Researcher: The binder covers a partly acidic surface of helices and loops on the IrrE N-terminal-like domain-containing protein from Nocardioides.

The target sequence is: MVSRWNPWRAVARRPDVTVVFDDPGEGNVGILDLRTRTITLCPTLLQDERRSTLTHELVHLERGSPCAPGDWEEREVARIAAGRIIPLPALVEAVKWSDHLEEQALELWVDEDTVRVRLRHLTDRERAELSQARAARDGLETSDGPTLAP

The starting nanobody, numbered sequentially, is: QVQLQQSGGGLVQAGGSLRLSCAASGRIFGSYSMGWFRQAPGKEREFVGGIRWRGSETTYADSVRGRFTISRDDAKATVYLQMNSLKPEDTAVYYCATIRISLTSSGRRRSPIWGQGTQVTVSS

Computed backbone of the complex, before any changes:
């Protein structure tokens, strides 16, 4: 298991930030109050969901984006958060284990939505690297992409 | 999208037993849970019990603890609610649900996927 960045360690290094466990309201699983620098996490979240949600709110904090962000900002925060908690080497290993999103999320110790976001925002280089990892897993080895037949 | 198809239910005398089924049309893994809820006429929908998909952990509402048992069959992607020692107070429409977290324009939110509901009626 490869675990690099840890949102709990990140928040521990920020004494100005408070994390509380309470109902964020409106069906939300986490919220950030920029004024008080307080992150509220729903107490019924499982640990992988907490890791994913805390990372999302930490990215909001870093970007200074308030609790009413709009569609574009939420997508950007999610993209950055997924990339932070799922570095490419870890994603490669998860894809080698399984093509099923649920099993990848289990391996990465994040929720499924976070994996989905990560996969949606692959760069061309990242996509090529995942393709090669899948080919190697399936017993098909490609050392030279241009010569793949057809 | 995952779809949940419920079966079972019906009319039973107090003290009797019923088994409800909830079959998923897709795979459900990871940290997500499957739960059973019920709604009696004029009441809010209430939690009955739940099971983690990747484990054997179950939880139950106090009102059903010891009488209801949740189990699953991973090969059939089906969760069961075994209801024993039924009481008239258990009369309700029973729903299964899986709760997923998804990104919305308002942030990360819970997005339950509900089964269609199954009537359970317990006569005295």
């Amino acid at each position: 298991m490869v675990s690099r960045w840890n949102p709990w360690r990140a928040v521990a290094r920020r004494p100005d930030v408070t994390v509380v466990f309470d109902d964020p309201g409106e069906g939300n699983v986490g919220i950030l109050d920029l004024r008080t620098r307080t992150i509220t996490l729903c107490p019924t979240l499982l640990q992988d969901e907490r890791r994913s949600t805390l990372t999302h709110e930490l990215v909001h904090l870093e970007r200074g984006s308030p609790c009413a962000p709009g569609d574009w900002e939420e997508r950007e925060v999610a993209r950055i958060a997924a990339g932070r908690i799922i570095p490419l080497p870890a994603l490669v290993e998860a894809v080698k284990w399984s093509d099923h999103l649920e099993e990848q999320a289990l391996e990465l110790w994040v929720d499924e939505d976070t994996v989905r976001v990560r996969l949606r925002h692959l760069t061309d280089r990242e996509r090529a690297e995942l393709s090669q990892a899948r080919a190697a897993r399936d017993g098909l080895e490609t050392s030279d992409g241009p010569t793949l037949a057809p | 999208q995952v779809q949940l198809q419920q079966s079972g239910g019906g009319l039973v005398q107090a003290g009797g037993s019923l088994r409800l089924s909830c079959a998923a049309s897709g795979r459900i893994f990871g940290s997500y849970s499957m739960g059973w809820f019920r709604q009696a006429p004029g009441k809010e929908r209430e939690f009955v019990g739940g099971i983690r998909w990747r484990g054997s952990e179950t939880t139950y509402a106090d009102s059903v603890r010891g009488r209801f048992t949740i189990s699953r069959d991973d090969a059939k992607a089906t969760v069961y609610l075994q209801m024993n020692s039924l009481k008239p107070e258990d009369t309700a429409v029973y729903y299964c649900a899986t709760i997923r977290i998804s990104l919305t324009s308002s942030g990360r939110r819970r997005s339950p996927i509900w089964g269609q509901g199954t009537q359970v009626t317990v006569s005295s």

How do they meet?

Modeller: Mainly through the binder's CDR3, which lies along target loop E26 to V29 and reaches the neighbouring helices. CDR1 sits near target E102 and E112, and CDR2 near L46. All structures and binding effects here are predictions, not experimental observations.

Researcher: In CDR3, I101 rests against target V29 and E49. What does I101Y do?

Modeller: Computed binding goes down sharply, and the mutant has no reliable placement. The aromatic ring is probably too bulky for this space.

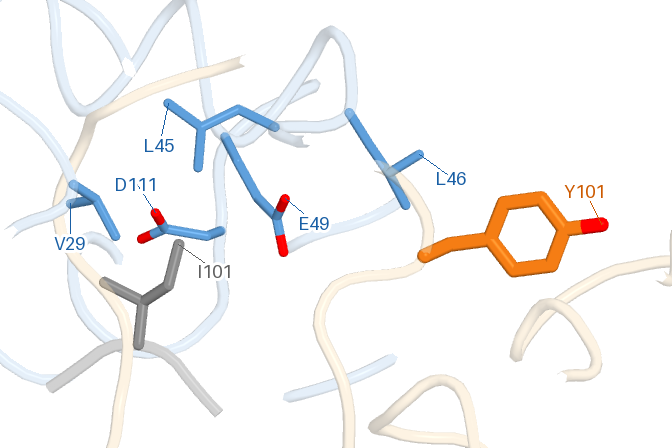
I101Y overlaid on the earlier pose near target V29, E49 and D111, with the old side chain gray, the new one orange and target residues blue. Dashes in these pictures mark polar contacts in a single prediction; the text follows the consensus of the predictions, so the two can differ.

Researcher: And F29G, removing the CDR1 ring that lies against target E102?

Modeller: Predicted binding is about the same, so the incumbent, the best design so far, stays. G29 only grazes E102, while binder R109 gains a hydrogen bond to target N28. The ring seems dispensable.

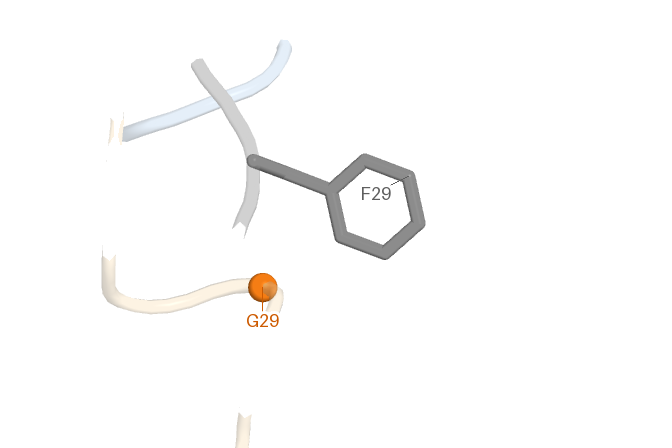
F29G, with the old binder overlaid on the new pose.

Researcher: What about R27S and I28F in CDR1, with R52S in CDR2? R27 hydrogen-bonds to target H100, I28 has no steady partner, and R52 leans on target L46.

Modeller: That mutant is predicted to impair binding, and its pose is uncertain. Serines may be too short to replace the arginine contacts, but no replacement can be singled out.

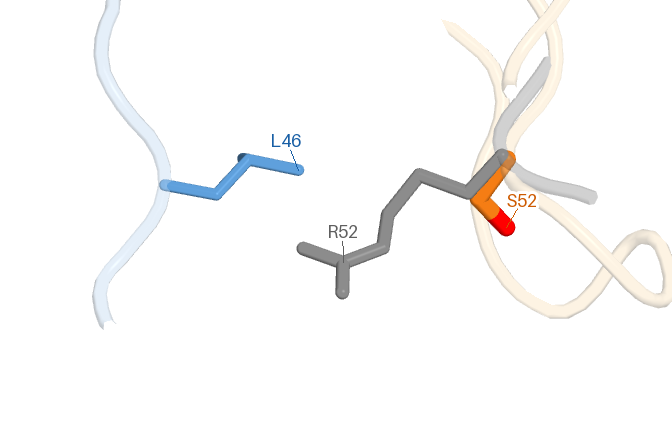
R52S overlaid on the earlier pose beside target L46.

Researcher: Take F29A, G107S and R110K. F29 contacts target E102, and G107 in CDR3 brushes E74. R110 pairs backbones with target G27, covers V29 and hydrogen-bonds to T44.

Modeller: Computed binding drops steeply, with no dependable pose. Since losing the F29 ring is tolerated, suspicion falls on CDR3, where glycine may permit a turn that serine resists.

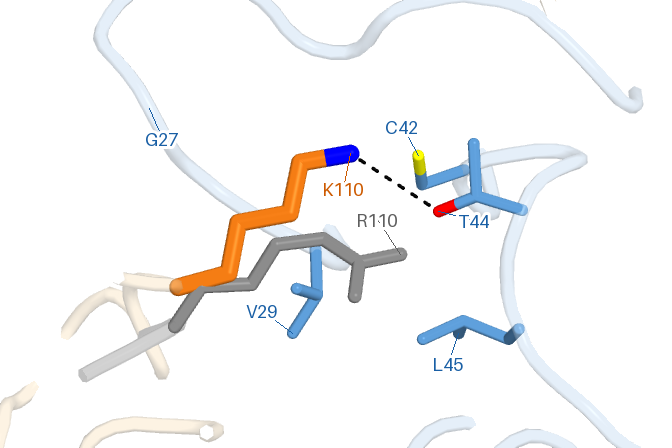
R110K beside target G27, V29 and T44.

Researcher: S56 in CDR2 has no lasting target contact. How does S56T fare?

Modeller: Computed binding is essentially unchanged, and the incumbent stands. Binder R52 gains a hydrogen bond to the target T44 backbone, but T56 still finds no partner, so its extra methyl probably matters little.

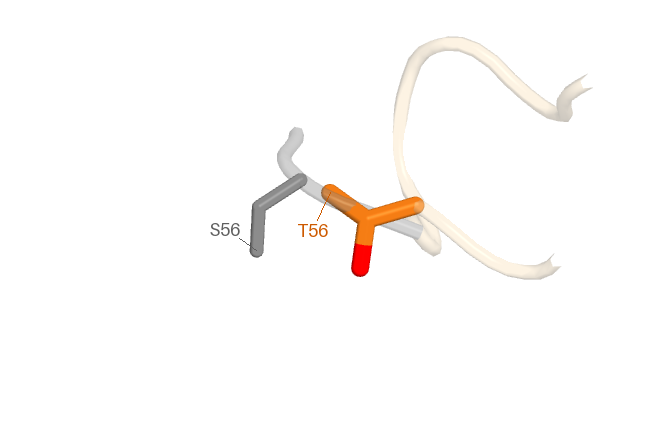
Close-up of S56T in the binder.

Researcher: Consider Y32F, R52H and R109Y. Y32 in CDR1 touches target E112, and R52 touches L46. R109 hydrogen-bonds to the target E26 backbone and lies along G27 and N28.

Modeller: Together they are predicted to impair binding, leaving the placement unclear. A rigid tyrosine may follow that target loop less well than a flexible arginine, though the other replacements could contribute.

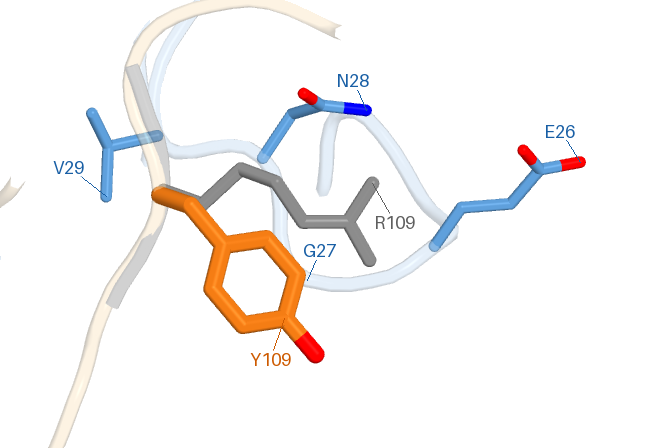
R109Y near target E26, G27 and N28.

Researcher: What if Y32F, at that E112 contact, comes with S31N and S106P? S31 skims target L46, D48 and E49, and S106 skims N28 and E74.

Modeller: Computed binding goes far down, and no convincing pose emerges. Proline could distort CDR3, but these light contacts don't explain the loss.

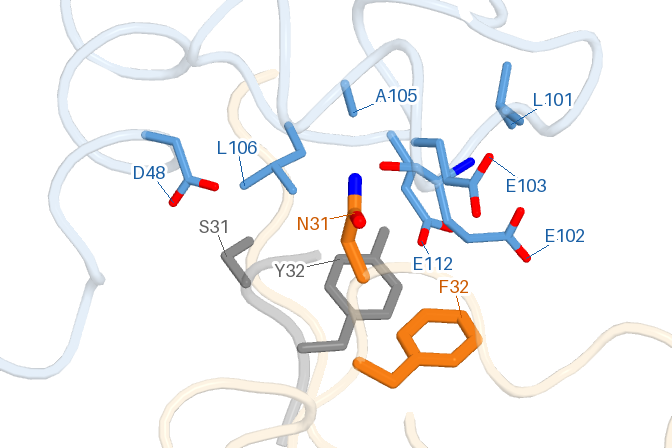
S31N and Y32F overlaid on the earlier pose near target D48, L106 and E112.

Researcher: How about R54S, S105D and R108M? R54 in CDR2 grazes target L106, and S105 touches D71. R108 pairs backbones with target V29, lies against S52 and H56, hydrogen-bonds to T53 and forms salt bridges with D111 and D113.

Modeller: This is predicted to impair binding severely, with the pose unresolved. Methionine cannot make those salt bridges, and D105 would face another negative charge. Either could be costly.

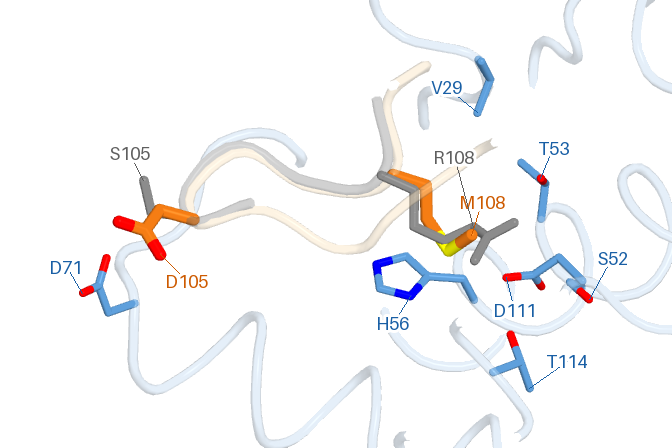
R108M and S105D near target T53, H56, D71 and D111.

Researcher: And Y32D, I101V and R109K? The old residues meet target E112, V29 with E49, and the E26 to N28 loop, respectively.

Modeller: Predicted binding holds level, so none is carried forward. V101 keeps both partners, while K109 retains the E26 bond and adds one to N28. D32 loses contact, but binder S31 now hydrogen-bonds to E112. Binder L103 leaves target E74 and R75. The conservative CDR3 replacements apparently preserve what matters.

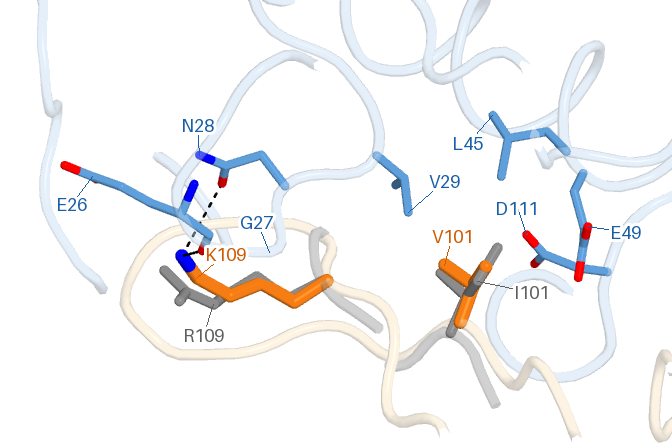
I101V and R109K near target E26, N28, V29 and E49.

Researcher: What happens with S31K, S106E and G107I? All three old residues touch lightly: S31 around target D48, S106 at N28 and E74, and G107 at E74.

Modeller: There is a large fall in computed binding, and no trustworthy pose. Larger side chains may crowd the CDR3 turn, and E106 could repel target E74.

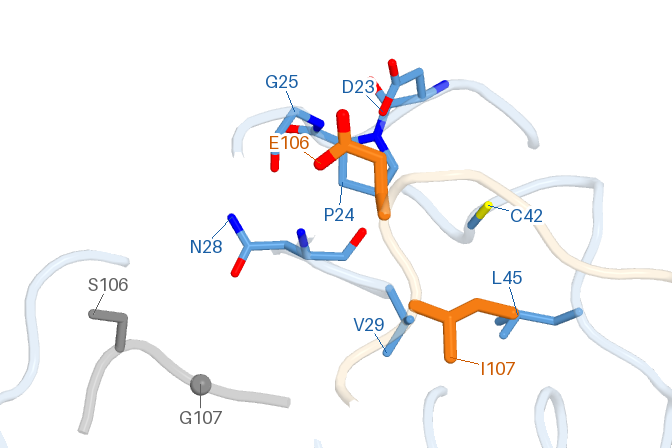
S106E and G107I overlaid on the earlier pose near target D23, N28 and V29.

Researcher: Now R54L, I101V and P112L. R54 brushes target L106, I101 meets V29 and E49, and P112 in CDR3 has no steady contact.

Modeller: The combination is predicted to improve binding and becomes the incumbent. L54 settles against target E102 and L106, V101 keeps its partners, and L112 stays unengaged. Binder R52 gains a salt bridge to target E49, and L103 moves from E74 and R75 toward D113, while S105 loses D71. Better nonpolar contact or a reseated CDR3 might account for the gain.

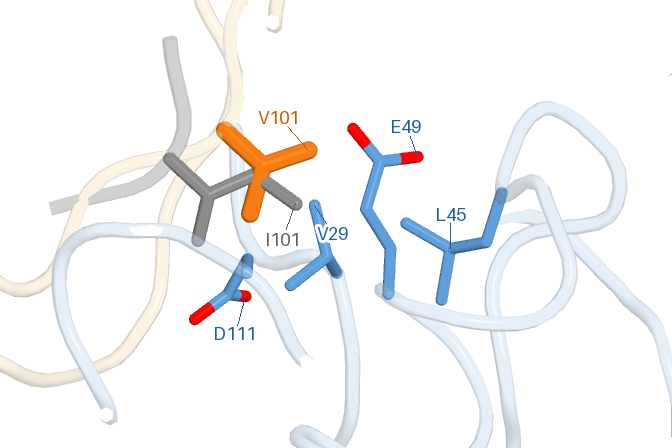
I101V near target V29, E49 and D111.

Researcher: From there, what of F29S, L54R and L103V? F29 now only skims target E102, and L54 contacts E102 and L106. L103 touches target A78 and D113, bonding to the latter through its backbone.

Modeller: Computed binding goes up substantially, making this the incumbent. S29 hydrogen-bonds to target E112, and the restored R54 forms a salt bridge with E102, as does binder R27. V103 keeps the D113 bond and nestles against V117. The R52 bridge to E49 and the R110 bond to T44 disappear. Polar partners plausibly suit these glutamates, though the credit cannot be divided. Evidently L54 is not essential.

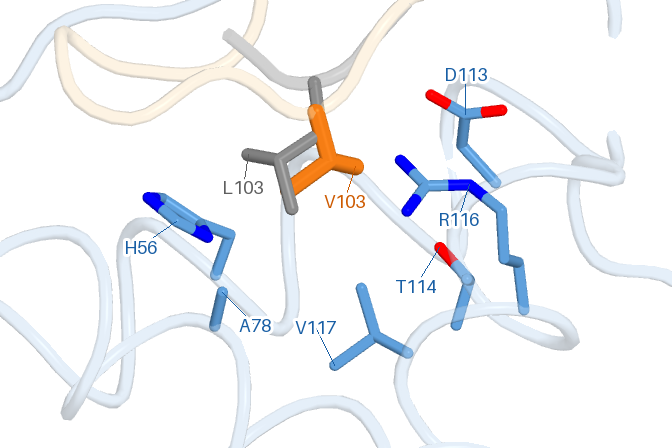
L103V near target A78, D113 and V117.

Researcher: Take E57P, R108S and R110Q. E57 in CDR2 touches target L46 and bonds to the Q47 backbone. R108 bonds to target T53, T114 and D111, and R110 lies along G27 and V29.

Modeller: They are predicted to impair binding greatly, and the mutant's position is uncertain. Serine cannot span the R108 network, a likely cause, although proline could also disturb CDR2.

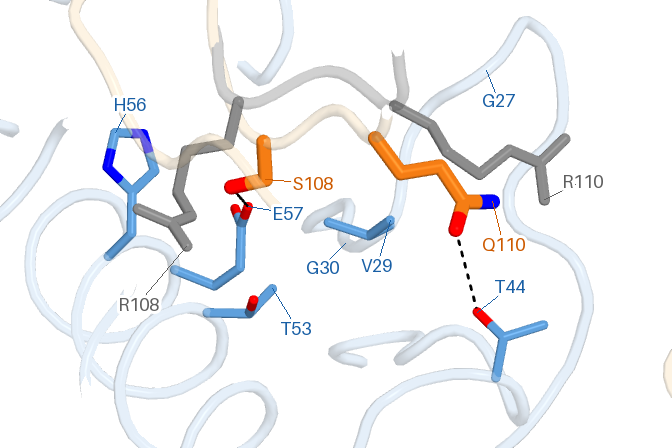
R108S and R110Q near target G27, V29, T53 and H56.

Researcher: And Y32F, V101G and V103K? Y32 now grazes target E112, V101 contacts V29, E49 and D111, and V103 contacts D113 and V117.

Modeller: Computed binding goes down heavily. The pose shifts, G101 and K103 make no steady contacts, and F32 merely brushes target E49. Binder R27, E57 and T59 lose their holds on target E102, Q47 and L46, though S33 gains a bond to E49. The valines probably help seat CDR3.

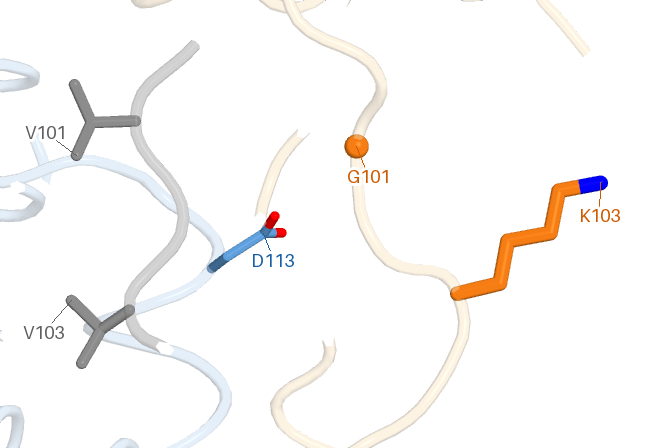
V103K and V101G near target D113, with the old binder overlaid on the new pose.

Researcher: What about R110N alone? R110 pairs backbones with target G27 and covers V29.

Modeller: It is predicted to improve binding and is kept. N110 preserves both contacts and recovers the hydrogen bond to target T44, while binder T59 gains one to the P43 backbone. A short amide may reach T44 more neatly than arginine does in this pose.

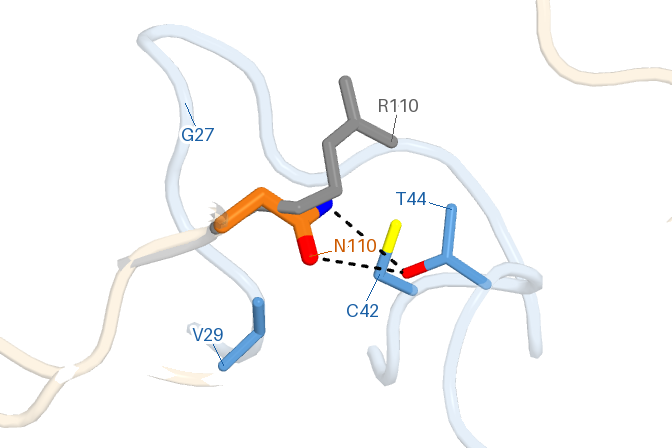
R110N beside target G27, V29 and T44.

Researcher: Which design comes out best overall?

Modeller: This last mutant, carrying F29S, I101V, L103V, R110N and P112L. Its predicted binding is far better than the start's, and its interface is modelled with confidence.

Its sequence is: QVQLQQSGGGLVQAGGSLRLSCAASGRISGSYSMGWFRQAPGKEREFVGGIRWRGSETTYADSVRGRFTISRDDAKATVYLQMNSLKPEDTAVYYCATIRVSVTSSGRRNSLIWGQGTQVTVSS

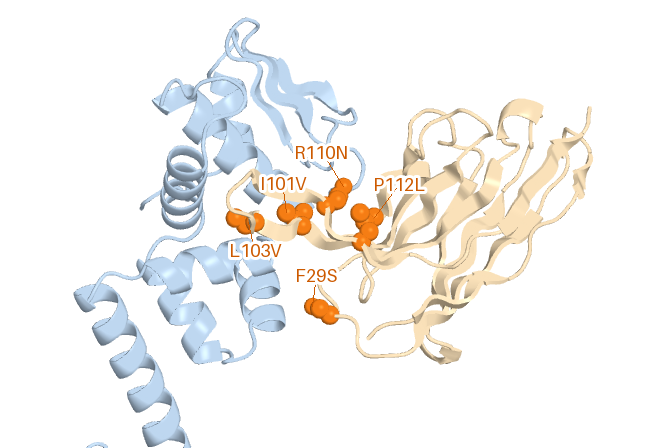
The final complex, with the target pale blue, the binder pale orange and side chains that differ from the start as orange spheres.

Researcher: So what does this target want from a binder?

Modeller: The predictions favor a CDR3 that pairs backbones with target G27 and V29, with R108 reaching T53, D111 and T114. Both mutants lacking that arginine fare badly, though each has other replacements. They favor arginine or lysine at binder 109, asparagine at 110 facing target T44, and compact nonpolar side chains at 101 and 103 against target V29 and V117.

Around that core, binder S29 and S31 offer hydroxyls to target E112, while R52, E57 and T59 gather around target L46, with R52 bridging to D48. The clearest thing to avoid is tyrosine at binder 101. Less certainly, because the evidence comes from combined replacements, the predictions disfavor glycine at 101, lysine at 103, an acid at 105, and bulk or proline in the turn at 106 and 107.